# Mutating a minibinder against dihydrofolate synthase

The target was dihydrofolate synthase/folylpolyglutamate synthase from an uncultured Solirubrobacteraceae bacterium.

Target sequence: MGERPLTILDGAHNPAGFVALAASLREVLDGRRLVAVLSVLDDKDAAAMLSELLPLCAGGIATSTANPRTLPPATLRSLAAQIAPEVIFRVEPDPRRALARARELTGPDGVVLATGSLYLLADLMRPAGARPGSAL

Starting binder sequence: MAYNSGLLLDENGKLSPAYSNPESIDAFYDVLRDELEENPDDPEAEIIVREIVEQFEELLEDIEGIDAEEYIARFEELFE

Structure prediction before any mutation:
């Protein structure tokens, strides 16, 4: 049996990475609903990144990471609203809660994608309760 | 679909590579290399990439049809 919903964690964190990510998603989505979980560092071109991804999204959740240079989630949500006002973004600063909410929003036949920062990827790969950078 | 560097997360919280082929593993390598090249003087970048590599290397042992030792050595080159 496949996973439900399909949940992808991806390390793309710049515009070129999002171009490649979007191309892969067009082949994987197969018409399924996509809800994104996003966090982006403040020194990245978030507008260019969102412009590549948001056309594929039904909705999204802006989240945070352990890195203090993370764009505040409310800022990322506001930028998403400027670029694609039809794609409703919510704010959930806790990455694991954001992932769980996205899974509920997209439904069992949908797709969840967490991306935008290696720090988000690391937060979601880490066993629950582990600290950033401690690698165990 | 040669460029997907993603990981799948199942309902039990277990991770696996989205694609278990050399091109996808190379794409994941490139994502990590890009971070280090974009931030050459940032010790946090090296720390986070090392953490990710350590966890990904554990996943490589579960992939059929690849030489895990060869990929581990390649990922360790990121820190040279």
């Amino acid at each position: 049996m496949g996973e439900r919903p399909l949940t992808i964690l991806d390390g793309a964190h710049n515009p070129a990475g999002f171009v490649a990510l979007a191309a892969s998603l067009r082949e994987v989505l197969d018409g399924r609903r996509l809800v994104a979980v996003l966090s982006v560092l403040d020194d990245k071109d978030a507008a260019a990144m969102l412009s590549e991804l948001l056309p594929l999204c039904a909705g999204g959740i802006a989240t945070s990471t352990a890195n203090p240079r993370t764009l505040p989630p409310a800022t990322l949500r506001s930028l998403a609203a400027q670029i694609a006002p039809e794609v409703i973004f919510r704010v959930e600063p806790d990455p694991r809660r954001a992932l769980a909410r996205a899974r509920e929003l997209t439904g069992p036949d949908g797709v969840v994608l967490a991306t935008g920062s290696l720090y988000l990827l690391a937060d979601l790969m880490r066993p629950a309760g582990a600290r950033p950078g401690s690698a165990l | 679909m040669a460029y997907n560097s993603g990981l799948l997360l199942d309902e039990n919280g277990k991770l696996s590579p989205a694609y278990s082929n050399p091109e996808s593993i190379d794409a994941f390598y490139d994502v990590l290399r890009d971070e280090l090249e974009e931030n050459p003087d940032d010790p946090e970048a090296e720390i986070i990439v090392r953490e990710i590599v350590e966890q990904f290397e554990e996943l490589l042992e579960d992939i059929e049809g690849i030489d895990a030792e060869e990929y581990i050595a390649r990922f360790e080159e990121l820190f040279e």

All structures and binding effects described here were computed from models of the complex, not measured.

## Step 1: I48V

Binder I48, in the second helix, lay against target Y119 and A122. In silico, the I48V variant's affinity was on par with that of the parent sequence, which was retained. Valine touched target L118 and Y119, so the smaller hydrophobic side chain seemed to trade one contact for another.

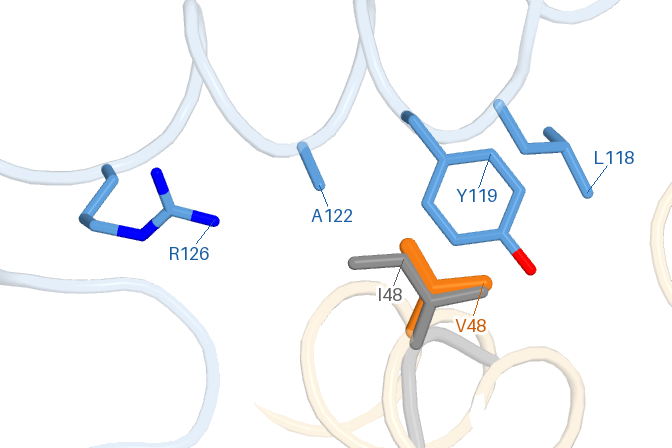
I48V beside target L118, Y119, A122 and R126, with the old side chain gray, the new one orange and target residues blue. Throughout, dashed lines are the polar contacts of just the one model drawn; the description keeps to bonds found in a majority of the models.

## Step 2: Y19E

Y19, in a binder loop, only grazed target V28. Following Y19E, the binder was predicted to bind as strongly as before, and the mutation was not kept. Glutamate found no stable partner, but the ring it replaced had probably contributed little.

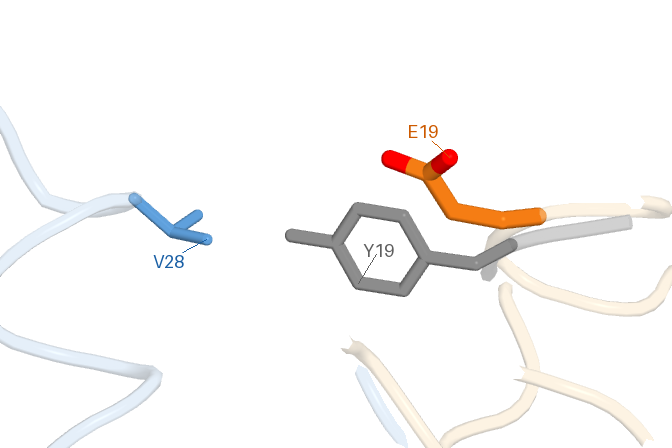
Y19E and target V28.

## Step 3: D42E

Binder D42, in the loop between the helices, formed a salt bridge with target R69. D42E did not alter predicted binding and was set aside. The longer glutamate only brushed R69, while the binder's strand gained contacts with target L6, I8 and L9. Either the bridge mattered little or these gains offset its loss.

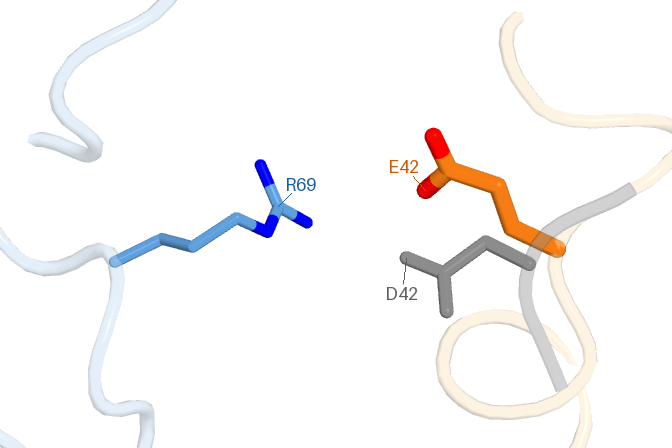
D42E and target R69.

## Step 4: E11N

Binder loop residue E11 made slight contact with target E3 and R103. Scoring E11N suggested unchanged binding, so the parent sequence stayed. Asparagine hydrogen-bonded to target R103 and the backbone of G2. Such bonds at an interface's edge may gain little because they replace bonds to water.

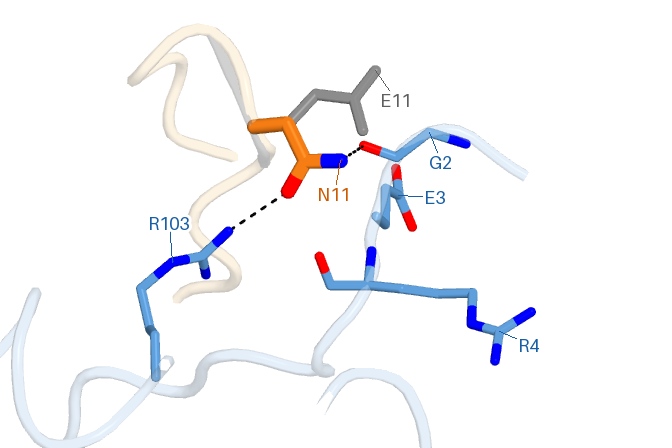
E11N with target G2, E3, R4 and R103.

## Step 5: E51Y

E51, in the binder's second helix, formed a salt bridge with target R126 and a hydrogen bond to the backbone of G133. In silico, the E51Y variant's affinity declined, and it was rejected. Tyrosine rested against target A122 but kept neither polar interaction. A carboxylate probably suited this spot because it could both pair with arginine and accept a backbone hydrogen bond.

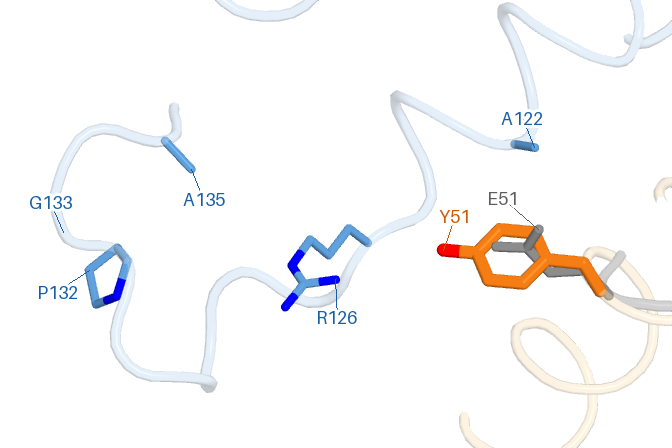
E51Y with target A122, R126, P132, G133 and A135.

## Step 6: L15G

Binder L15 reached from a loop to target L9 and M125. Following L15G, the binder was expected to bind more weakly, and leucine was retained. Glycine made no lasting target contact. Removing the side chain likely uncovered a hydrophobic patch and may also have loosened the loop.

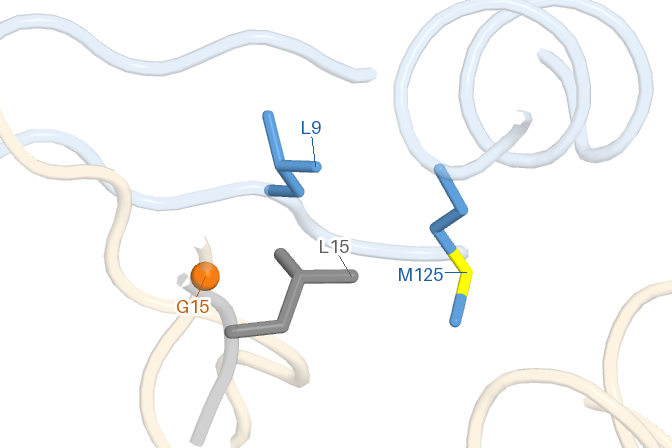
L15G with target L9 and M125.

## Step 7: I48M

This step returned to binder I48 and its contacts with target Y119 and A122. I48M boosted predicted binding, and the variant became the parent sequence. Methionine touched target L118 and Y119, and binder Y3 gained contacts with target L21 and S24. Valine had reached the same partners without benefit, so their identity alone did not explain the gain. The longer, flexible methionine may have fitted between them better.

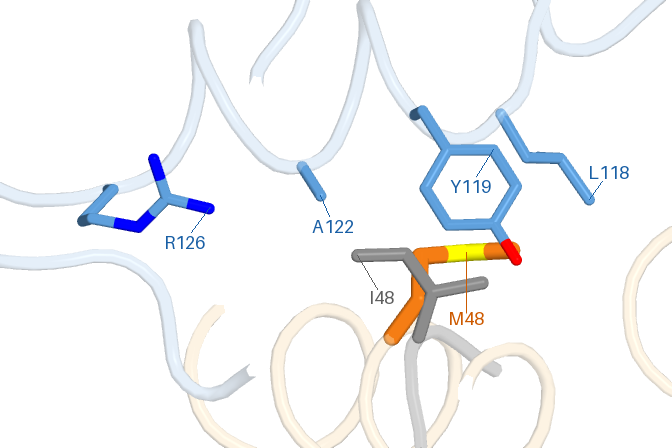
I48M with target L118, Y119, A122 and R126.

## Step 8: M1F/L7Y

Binder M1 had no stable target contact in this parent sequence. Binder L7, in the strand, paired through its backbone with target L9 and touched M125. Scoring M1F/L7Y suggested poorer binding, and the pair was discarded.

F1 also lacked a partner, while Y7 lay against target I8 and V28. The backbone bonds from binder position 7 to target L9 and from binder L9 to target T7 both disappeared. Tyrosine's bulk may have disrupted the strand pairing, although neither mutation was tested alone.

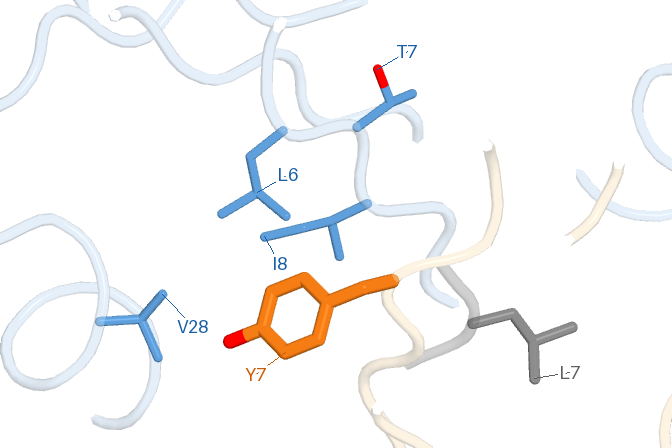
L7Y with target L6, T7, I8 and V28, the old binder overlaid on the new pose.

## Step 9: A45M/E51V

In the binder's second helix, A45 lightly touched target Y119, and E51 held target R126 and G133. In silico, the A45M/E51V variant's affinity fell far below that of the parent sequence, which was retained.

M45 settled against Y119, but V51 only skimmed R126. The binder shifted on the target, and its D42 lost the salt bridge to target R69. As with E51Y, losing the carboxylate was a plausible cause, though the bulkier M45 could also have displaced the helix.

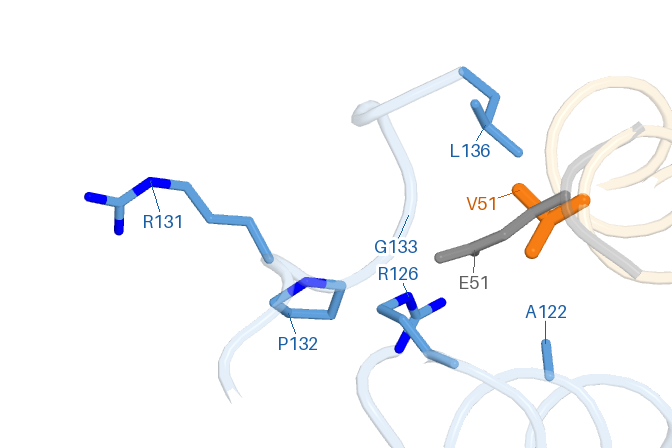
E51V with target A122, R126, R131, P132, G133 and L136.

## Step 10: E11W

In this parent sequence, binder E11 shared a backbone hydrogen bond with target G2. Following E11W, the binder was predicted to bind about as strongly as before, and the mutation was not adopted. Tryptophan lay against target L99 and R103 instead. With glutamate, asparagine and tryptophan performing alike, the position appeared tolerant.

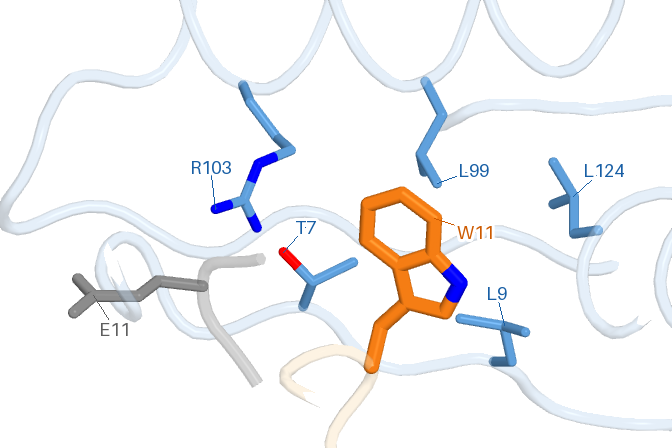
E11W with target T7, L9, L99, R103 and L124, the old binder overlaid on the new pose.

## Step 11: F56M

F56, in the binder's second helix, made marginal contact with target M125. F56M left predicted binding essentially unaltered and was not carried forward. Methionine made fuller contact with M125, but binder Y3 lost target L21. Exchanging these hydrophobic side chains apparently brought no net gain.

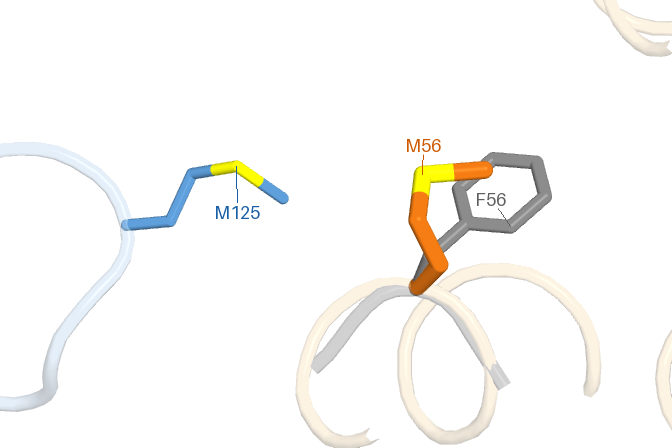
F56M and target M125.

## Step 12: S5A/L32F

Binder loop residue S5 sat loosely by target L9 and D10, while L32, in the first helix, rested on target L118. Scoring S5A/L32F suggested poorer binding, so both were dropped.

A5 made only faint contacts, F32 scarcely met L118, and binder Y3 lost target L21 and S24. The rigid ring may have fitted less well than leucine, but its effect could not be separated from removal of the serine hydroxyl.

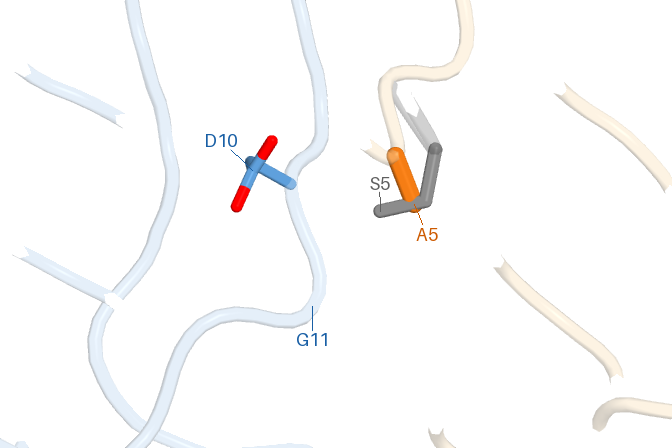
S5A with target D10 and G11.

## Step 13: L8V/E35F

Binder strand residue L8 touched target L6 and I8. E35, in the first helix, hydrogen-bonded to target H13 and lay against L118. In silico, the L8V/E35F variant's affinity improved, and it became the parent sequence.

V8 kept only the L6 contact. F35 nestled against target H13, L118 and Y119, and binder M48 gained target A122, although the salt bridge from binder D42 to target R69 was lost. An aromatic ring plausibly suited this largely nonpolar patch better than a carboxylate, while valine is well suited to strands. Either mutation, or both, could have produced the gain.

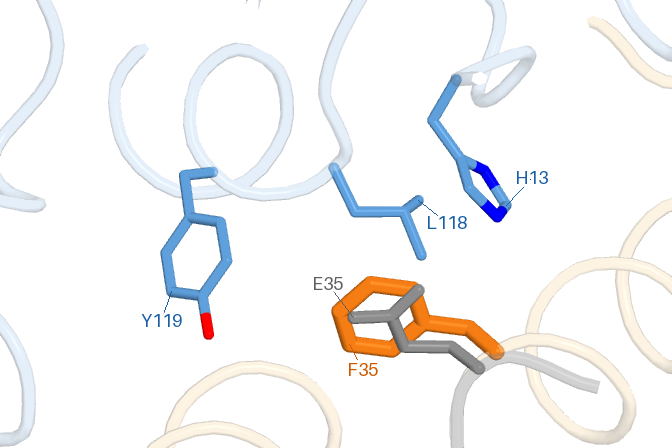
E35F with target H13, L118 and Y119.

## Step 14: A2P/Y19D

Both binder residues were in loops: A2 grazed target V28, and Y19 now rested on target L6. Following A2P/Y19D, the binder was predicted to bind more weakly, and the parent sequence stayed.

P2 just reached target S24, and D19 had no stable partner. Y19E had been neutral when the ring made little contact, so tyrosine may have mattered more once it met L6. Proline's constraint on the backbone was another possible cause.

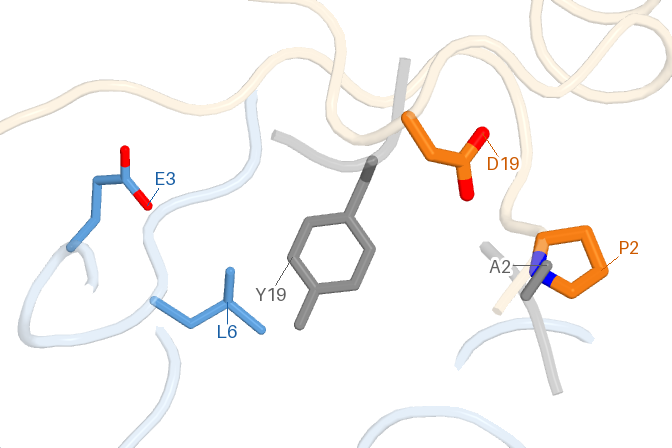
A2P and Y19D with target E3 and L6.

## Step 15: L7F/V8I

In the binder's strand, L7 paired with target L9 and touched M125, and V8 touched target L6. L7F/V8I sharply reduced predicted binding and was rejected.

F7 kept the backbone bond and contacted target L121 and M125, while I8 contacted target E3 and L6. However, binder L9, V31 and E38 lost interactions with target L9, G11 and H13, respectively. The larger side chains may have pushed other parts of the interface apart.

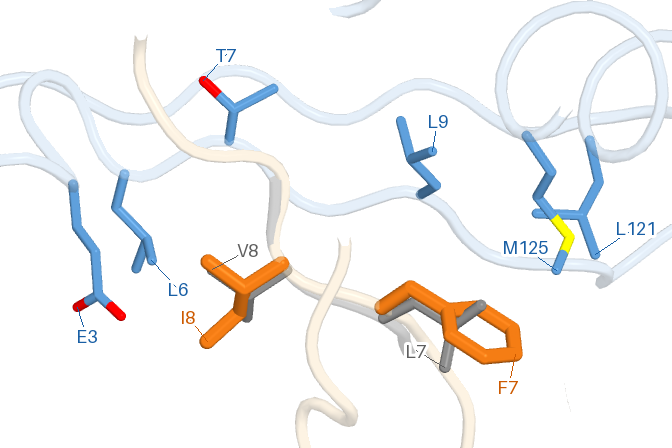
L7F and V8I with target E3, L6, T7, L9, L121 and M125.

## Step 16: L7F/L9I

Binder L7 bonded to the backbone of target L9 and touched M125. Along the same strand, binder L9 bonded to the backbone of target T7 and touched T7 and L9. Scoring L7F/L9I suggested much poorer binding, and neither mutation was kept.

Both backbone bonds survived, I9 kept its partners, and F7 touched target L9 and M125, so the contacts did not explain the drop. L7F was common to two large predicted losses, which cast suspicion on the ring without isolating it.

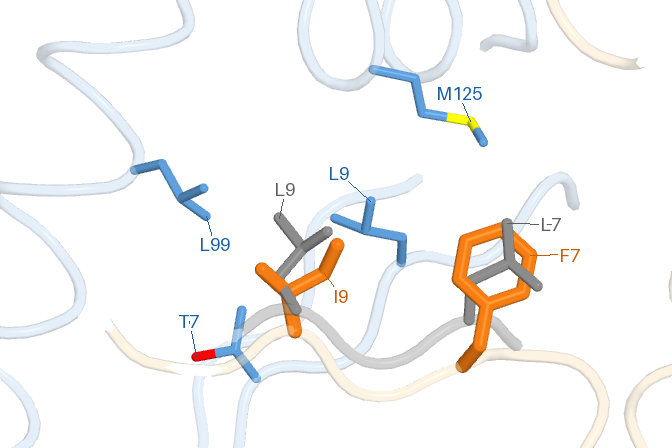
L7F and L9I with target T7, L9, L99 and M125.

## Step 17: L7M/E11W

Binder L7 again started out paired with target L9 and touching M125, while loop residue E11 brushed target G2 and R103. In silico, the L7M/E11W variant's affinity declined, and the parent sequence was retained.

M7 kept leucine's interactions, W11 lay against G2 and R103, and binder M1 lost target V28. Because E11W alone had been neutral in an earlier parent sequence, L7M was the likelier cause. Leucine's branched shape, and not just its hydrophobicity, may have mattered.

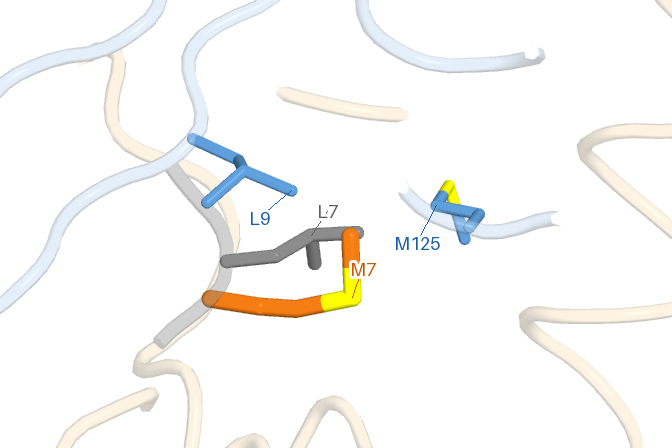
L7M with target L9 and M125.

## The final design

The best design was the step 13 variant, carrying L8V, E35F and I48M. Its interface was modelled with confidence, and it was predicted to bind better than the starting binder.

Final sequence: MAYNSGLVLDENGKLSPAYSNPESIDAFYDVLRDFLEENPDDPEAEIMVREIVEQFEELLEDIEGIDAEEYIARFEELFE

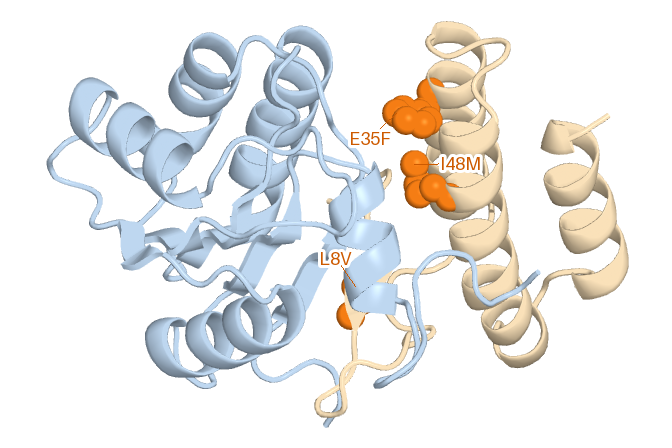
The final complex, with the target pale blue, the binder pale orange and the mutated side chains as orange spheres.

## What the predictions favored for this target

The predictions favored a binder strand paired with target T7 and L9 through the backbones of binder positions 9 and 7. Leucine was preferred at 7: every variant with tyrosine, phenylalanine or methionine there did worse, though each carried a second mutation. Binder L15 supplied useful hydrophobic cover for target M125.

They also favored hydrophobic side chains over target L118, Y119, A122 and M125. Methionine at binder position 48 gave the only gain traced to a single mutation, and phenylalanine at 35 helped in combination with valine at 8. Binder L32 and I52 completed this surface. Beside it, glutamate was preferred at 51, facing target R126 and the G133 backbone.

Binder positions 11, 42 and 56 tolerated the substitutions tried, without benefit. The changes to avoid, according to the predictions, were aromatic rings at 7, removal of the side chain at 15 and loss of the carboxylate at 51.